# Mutating a minibinder against ribosomal protein bS6

An exposed tryptophan sits on the β-sheet of the target, small ribosomal subunit protein bS6 from Chloroflexota. The site around it includes a nonpolar patch, several arginines and an open strand edge, all facing an 80-residue minibinder.

Target sequence: MREYELVFMIRPEVTDDELPGVVDRVKQIVADCGGTIARLTSWGRRKLAYPIANALEATYMLAHLQLEPSTALKLEANLRLADDVLRHLLVRSEGWGQVTAIPSSGEESKESSHGQSE

Starting binder: GLSNLEIIKLVIEEAGVDMFRMSEDEDEVPIFIEDGELIVRGKNVTHKETKDEVLIDVNGKKFRITYDPEERVLVRKRLN

In silico complex, binder last:
């Protein structure tokens, strides 16, 4: 398992009512590849820097996911087949601190960088 | 053969995504290819290129983009 970020862009014709269904399909594609989505964030509708398939805007989604490297090509192939996904980019993330199960609400802090104790 | 920098640019160009998040808590950073050149936009955002990597600074947070030929994927590493 390694950490990845997936940016995917959804066609502007997908309405707000339809968006959850498109997102669920992408979640299923990730799950079928044995992946786990740790976070999924909508960046909303944004104008494109250049037109893509005659679209001038898209809904940007960012998924933080864990995936076996051996299945990344399958994930990308299945995303290419998803009709509502205009484009996607999968990037492996490294050095994002320790990959640990740190609670999102935790405020644990330790001064271990000094190597001193009380 | 192509340098690692040339491969990084081709991957970005073929993906067609014009937005790239550098860190979990940062705003998006537009990154795309225009006329064969890597464009990185934003206030307090700088970048430089070597033959093997792209280095990006976002408000003092430093990132390195490389290409992993075995996984065939871009790799973004936080340096600080």
């Amino acid at each position: 398992m390694r950490e990845y970020e997936l940016v995917f862009m959804i066609r502007p014709e997908v309405t707000d009512d339809e968006l959850p269904g498109v997102v669920d399909r992408v979640k299923q594609i990730v799950a079928d590849c044995g992946g786990t989505i740790a976070r999924l964030t909508s960046w909303g509708r944004r104008k494109l820097a250049y037109p893509i398939a005659n679209a001038l805007e898209a809904t940007y989604m960012l998924a933080h996911l864990q995936l076996e490297p051996s299945t990344a090509l399958k994930l990308e192939a299945n995303l290419r087949l998803a009709d509502d996904v205009l484009r996607h980019l999968l990037v492996r993330s490294e050095g994002w601190g320790q990959v640990t199960a740190i609670p999102s609400s935790g405020e644990e802090s330790k001064e271990s960088s000094h190597g001193q104790s009380e | 053969g192509l340098s690692n920098l040339e491969i990084i640019k081709l991957v970005i160009e073929e993906a067609g995504v014009d937005m790239f998040r550098m860190s979990e808590d940062e705003d998006e950073v537009p990154i795309f290819i225009e006329d064969g050149e890597l464009i990185v936009r934003g206030k307090n955002v700088t970048h430089k290129e070597t033959k093997d990597e792209v280095l990006i600074d976002v408000n003092g947070k430093k990132f390195r983009i490389t290409y992993d030929p075995e996984e065939r994927v871009l790799v973004r590493k936080r340096l600080n």

Structures and outcomes here are computed rather than measured, with each effect resting on how a structure prediction model scores the interface.

Initially, binder V17 nestles among target V7, M9, R87, H88 and L89, while binder L74, R76 and R78 make backbone hydrogen bonds along the strand edge. Each step mutates the reference, meaning the best design so far, and is compared with it. All mutations are in the binder.

## Step 1: E28L

Binder E28, on strand 2, lies against target W43 and forms a salt bridge with target R46. With leucine here, the design scores above the start and becomes the reference.

L28 gives up the bridge but stays on W43, where a nonpolar side chain probably suits the indole ring better. Elsewhere, binder R21 gains a salt bridge to target E5, binder F32 reaches target A49, and binder E24 loses its bridge to target R39.

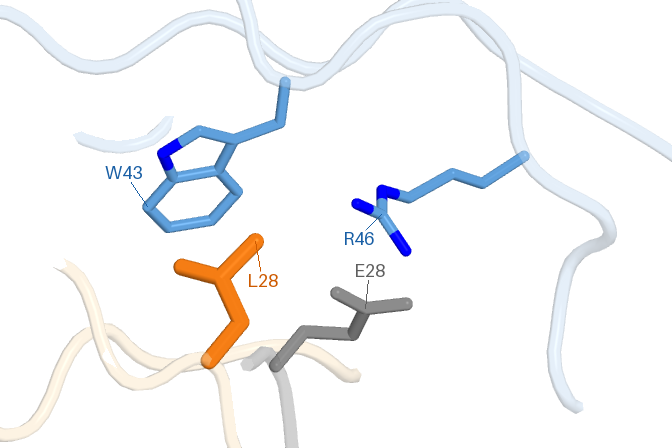
E28L beside target W43 and R46, with the old side chain gray, the new one orange and target residues blue. Here and below, any dashes link polar atoms that lie close in one sampled model; the text follows the consensus of the predictions, so the two can differ.

## Step 2: G16N/E71H/L74Q

Loop residue G16 makes a backbone hydrogen bond to target Y50. In another loop, E71 forms salt bridges with target R2 and R92 and a hydrogen bond to Y4. L74, on strand 7, touches target V91 and pairs with the R92 backbone.

The variant scores far below the reference. It cannot be placed on the target with confidence, so there are no reliable contacts to explain the drop or single out a mutation.

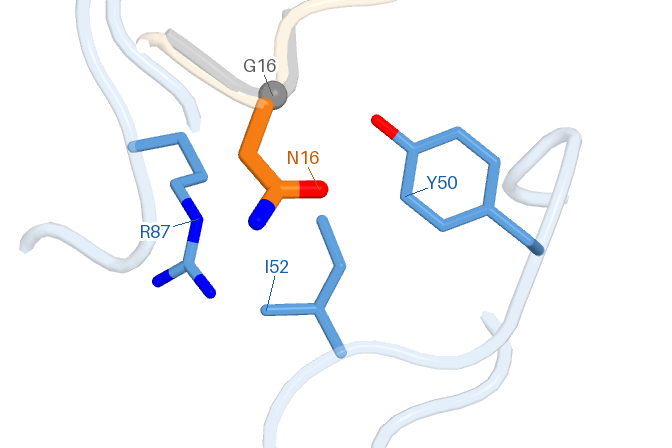
G16N, overlaid on the earlier pose, near target Y50, I52 and R87.

## Step 3: P30R

P30, on strand 2, has no consistent target contact. Arginine scores above the reference and is carried forward.

R30 donates a hydrogen bond to the backbone of target K47, and binder M19 now touches target R46. The gain plausibly comes from a long side chain reaching a partner that proline cannot.

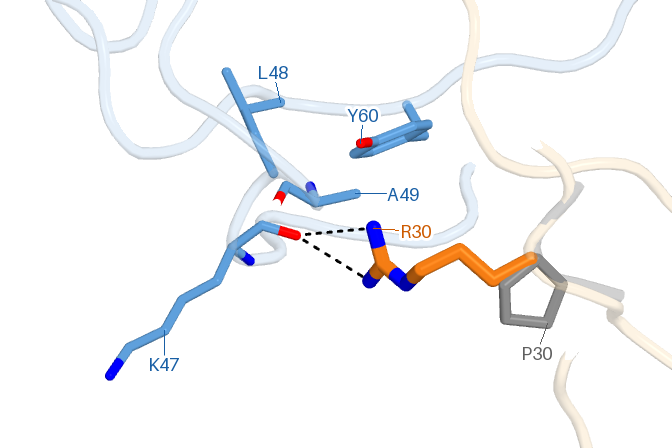
P30R with target K47, L48, A49 and Y60.

## Step 4: L28H

L28 rests on target W43. Changing it to histidine gives a score below the reference.

H28 still touches W43 and adds a hydrogen bond to target R46. That bond apparently does not repay the cost of putting a polar ring where leucine sits.

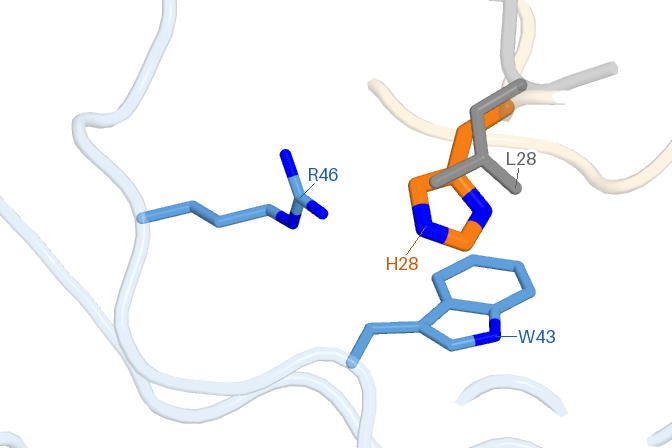
L28H with target W43 and R46.

## Step 5: F20M/F63M/L79I

F20, on strand 1, contacts target L89, and F63, on strand 6, contacts target W96. Loop residue L79 has no regular partner. Together the mutations score above the reference, and all three are kept.

Both methionines retain those partners, and I79 remains free. Binder E26 and R30 gain hydrogen bonds to target W43 and Y60, respectively, while binder L74 leaves target V91. Flexible methionines may settle more easily than rigid rings, but no single mutation can take the credit.

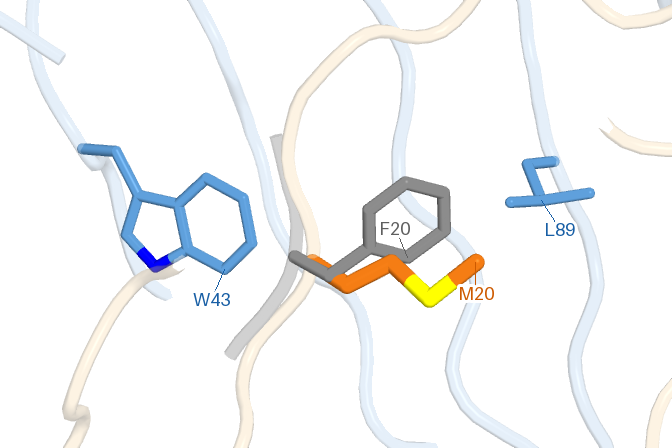
F20M near target W43 and L89, with the old binder overlaid on the new pose.

## Step 6: L28K/R78S/N80D

L28 touches target W43, R78 on strand 7 leans on target W96, and terminal N80 has no lasting contact. This combination scores below the reference.

K28 stays on W43 but brings a positive charge close to target R46. S78 pairs with the backbone of target E94 and touches G95 and W96, while D80 finds no partner. Repulsion at K28 is a plausible cause, although it is not tested alone.

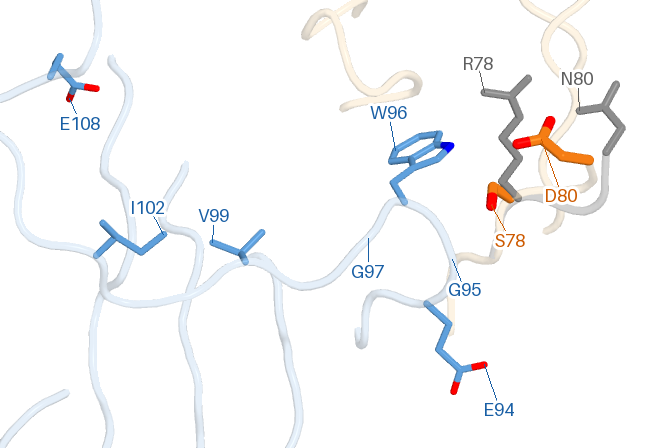
R78S/N80D with nearby target residues, including E94, G95 and W96.

## Step 7: R30K

R30 hydrogen-bonds to target Y60 and the K47 backbone. Lysine scores about level with the reference, so arginine stays.

K30 keeps only the bond to K47, suggesting that either long, basic side chain serves and that its link to Y60 is dispensable.

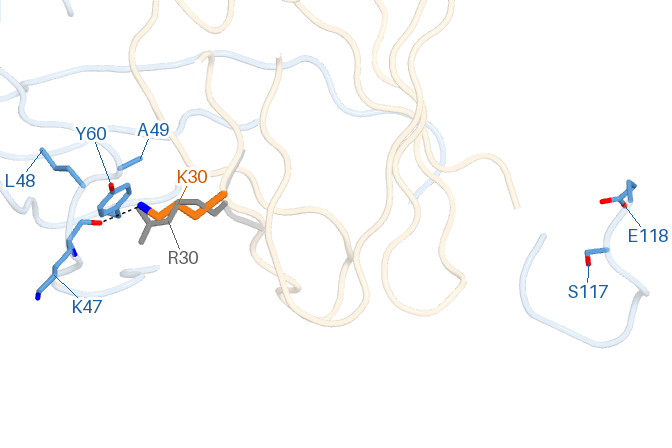
R30K among target residues including K47, A49 and Y60.

## Step 8: N80Q

N80, at the binder's C terminus, has no stable hold on the target. Glutamine leaves the score essentially unchanged and is not adopted.

Q80 is equally unengaged, which probably explains the indifference.

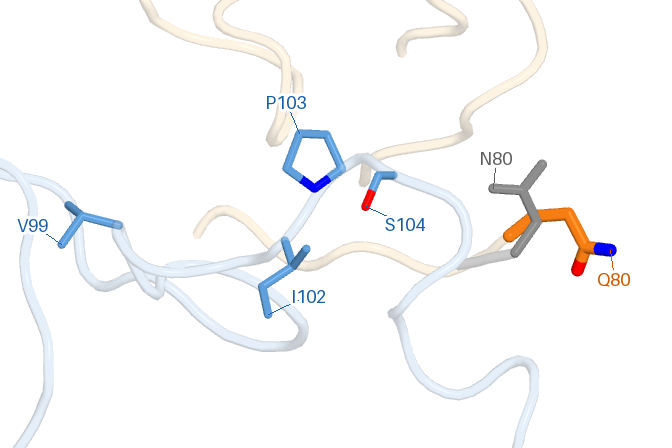
N80Q with target V99, I102, P103 and S104.

## Step 9: R41Q

Binder R41, on strand 3, makes no persistent target contact. The glutamine variant scores on a par with the reference, which stands.

Q41 also lacks a partner, so the positive charge here seems to contribute little.

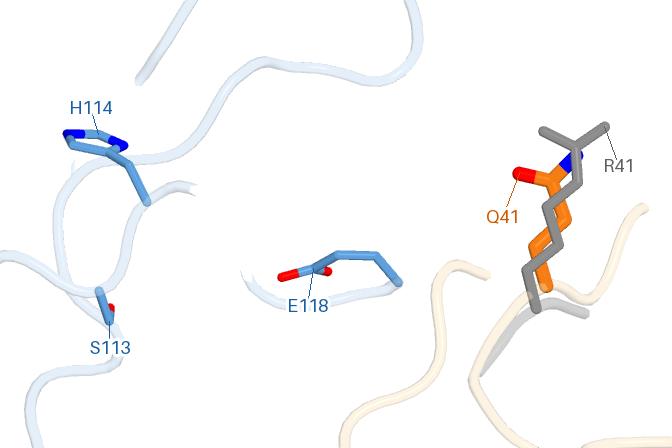
R41Q with target S113, H114 and E118.

## Step 10: R41D

The same unengaged arginine now becomes aspartate, reversing its charge. The score is about the same as the reference's, and R41 remains.

D41 does not engage the target either. Tolerance of positive, neutral and negative side chains fits a position outside the interface.

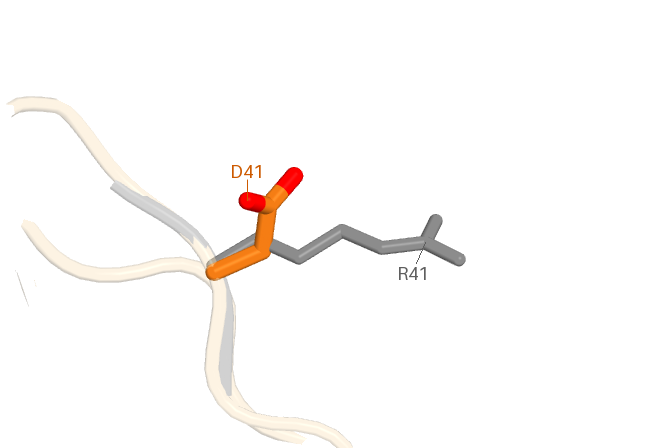
R41D, with the old binder overlaid on the new pose and no target residue near enough to draw.

## Step 11: E71D

E71 bridges to target R2 and R92, hydrogen-bonds to Y4 and touches P69. Shortened to aspartate, it scores roughly even with the reference, which keeps glutamate.

D71 loses R2 and Y4 but holds P69 and the R92 salt bridge, and binder V73 now touches R92 too. The remaining charge pair may be sufficient.

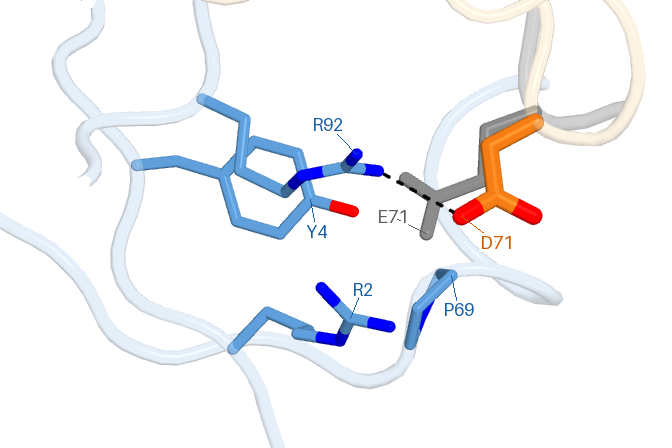
E71D with target R2, Y4, P69 and R92.

## Step 12: D18P/F32Y/L74F

Loop residue D18 hydrogen-bonds to target Y60 and the A49 backbone. F32, on strand 2, lies against target A49 and Y50, and L74 pairs with the backbone of target R92. The result is a score far below the reference.

The binder shifts. P18 loses both hydrogen bonds and meets target L89, while binder V17 leaves target V7, M9 and R87. Y32 keeps its partners, and F74 adds target L89 and V91. Proline may disrupt the loop's anchoring, but the three effects cannot be separated here.

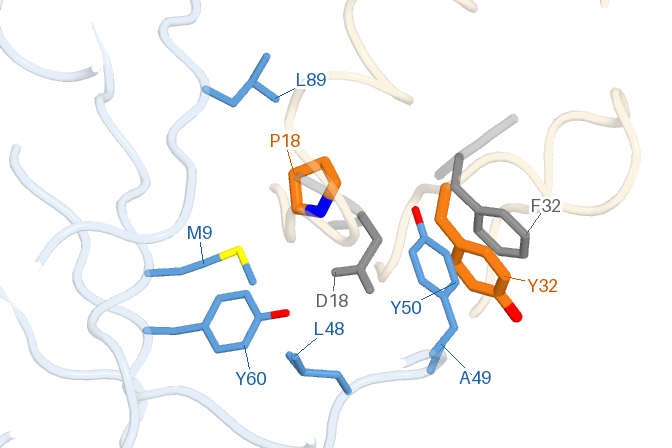
D18P/F32Y with target M9, L48, A49, Y50, Y60 and L89.

## Step 13: V11I/G16L/E24R

V11, on helix 1, only grazes target L89. In the loops, G16 bonds through its backbone to target Y50, and E24 rests on target W96. This trio scores far below the reference.

I11 still just brushes L89. L16 presses on target Y50 and R87 without the hydrogen bond, R24 hardly reaches W96, and binder M20 loses L89. Both variants replacing G16 fall sharply, hinting that the loop needs glycine's small size or flexibility, though both carry other mutations.

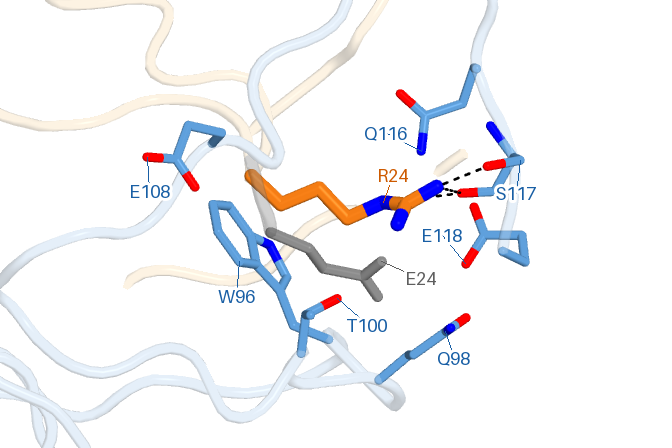
E24R among target residues including W96, T100 and Q116.

## Step 14: D18F

D18, with its hydrogen bonds to target A49 and Y60, now changes alone. Phenylalanine puts the score far below the reference.

F18 contacts target V7 and L89, the binder moves, and its V17 again loses target V7, M9 and R87. Neither phenylalanine nor proline can reproduce aspartate's side-chain hydrogen bonds, which probably hold the loop in register. Losing D18 could therefore also account for step 12.

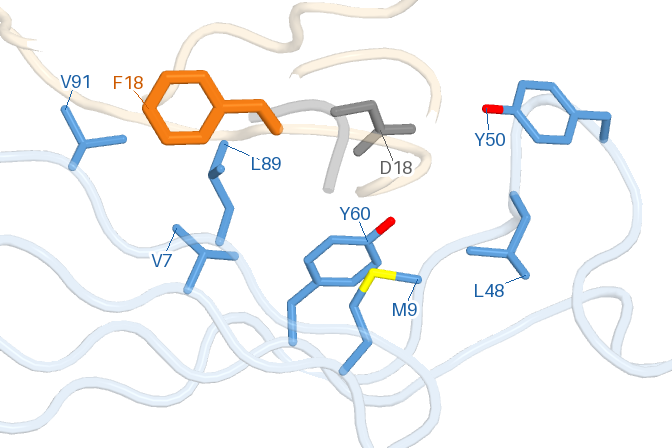
D18F among target residues including V7, M9, Y60 and L89.

## Step 15: F32Y/R41Q/L74I

F32 touches target A49 and Y50, R41 has no partner, and L74 pairs with the backbone of target R92. Scoring neither clearly above nor below the reference, the variant is not kept.

Y32 preserves the ring's contacts, Q41 stays free, and I74 retains the backbone bond while touching target V91. These swaps seem to conserve what matters, making F32Y a less likely culprit in step 12.

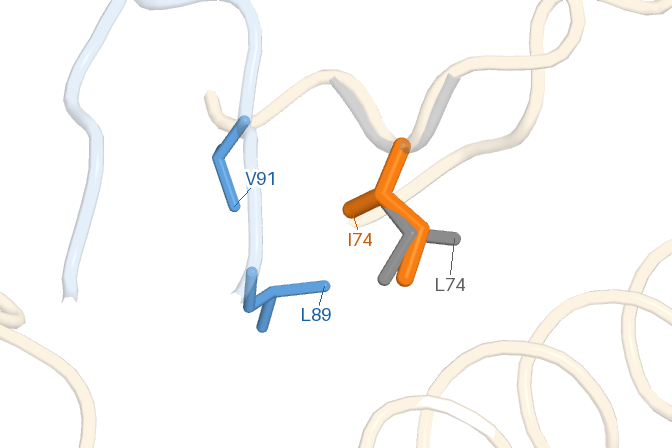
L74I with target L89 and V91.

## Step 16: L28D

Aspartate replaces the leucine lying on target W43. The design scores below the reference.

D28 touches W43 and forms a salt bridge with target R46, but binder M20, R21 and E26 lose interactions with target L89, E5 and W43, respectively. As with glutamate and histidine, a polar link to R46 appears to be worth less than nonpolar cover for W43.

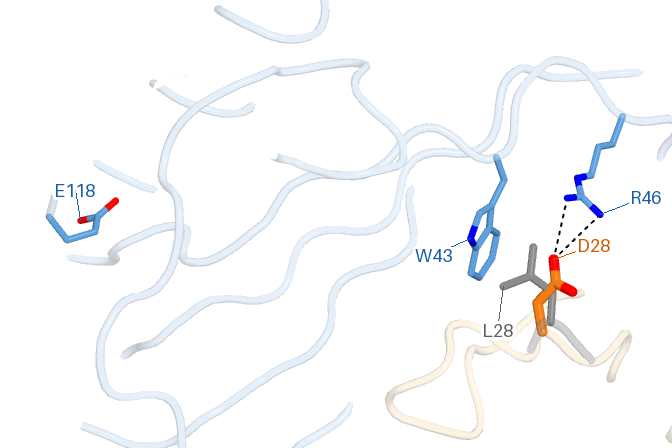
L28D with target W43, R46 and E118.

## The resulting design

The overall best is the design from step 5. It carries F20M/E28L/P30R/F63M/L79I, scores far above the start and has a confidently predicted interface.

Final binder: GLSNLEIIKLVIEEAGVDMMRMSEDEDLVRIFIEDGELIVRGKNVTHKETKDEVLIDVNGKKMRITYDPEERVLVRKRIN

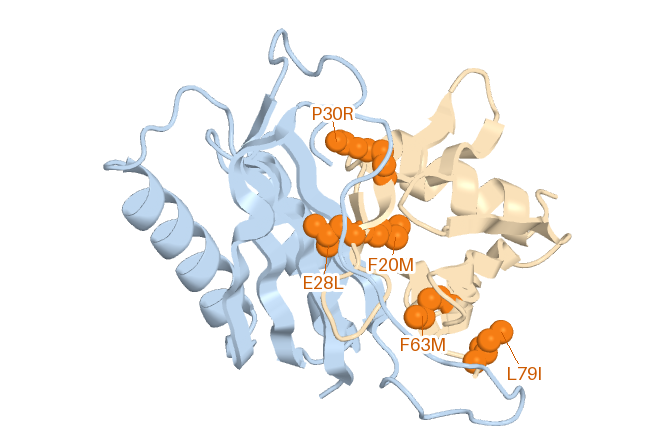
The final complex, with the target pale blue, the binder pale orange and side chains that differ from the start as orange spheres.

## What this target wants from a binder

The predictions favor a binder loop that seats nonpolar V17 among target V7, M9 and L89, with binder D18 hydrogen-bonding to target A49 and Y60 and, less certainly, glycine at position 16. On binder strand 2, they favor leucine at 28 against target W43 and arginine or lysine at 30 to reach the target K47 backbone. Phenylalanine or tyrosine appears to serve at 32.

In the model, binder L74 and R76 pair with the target backbone at R92 and E94, and either acidic side chain at binder position 71 bridges to R92. Binder M20 and M63 cover target L89 and W96, although they are favored only as a group with I79. Binder positions 41 and 80 tolerate the mutations tried.

The predictions argue against polar or charged residues at binder position 28, even when they add a bond, and most strongly against trading the hydrogen bonds of D18 for a nonpolar side chain.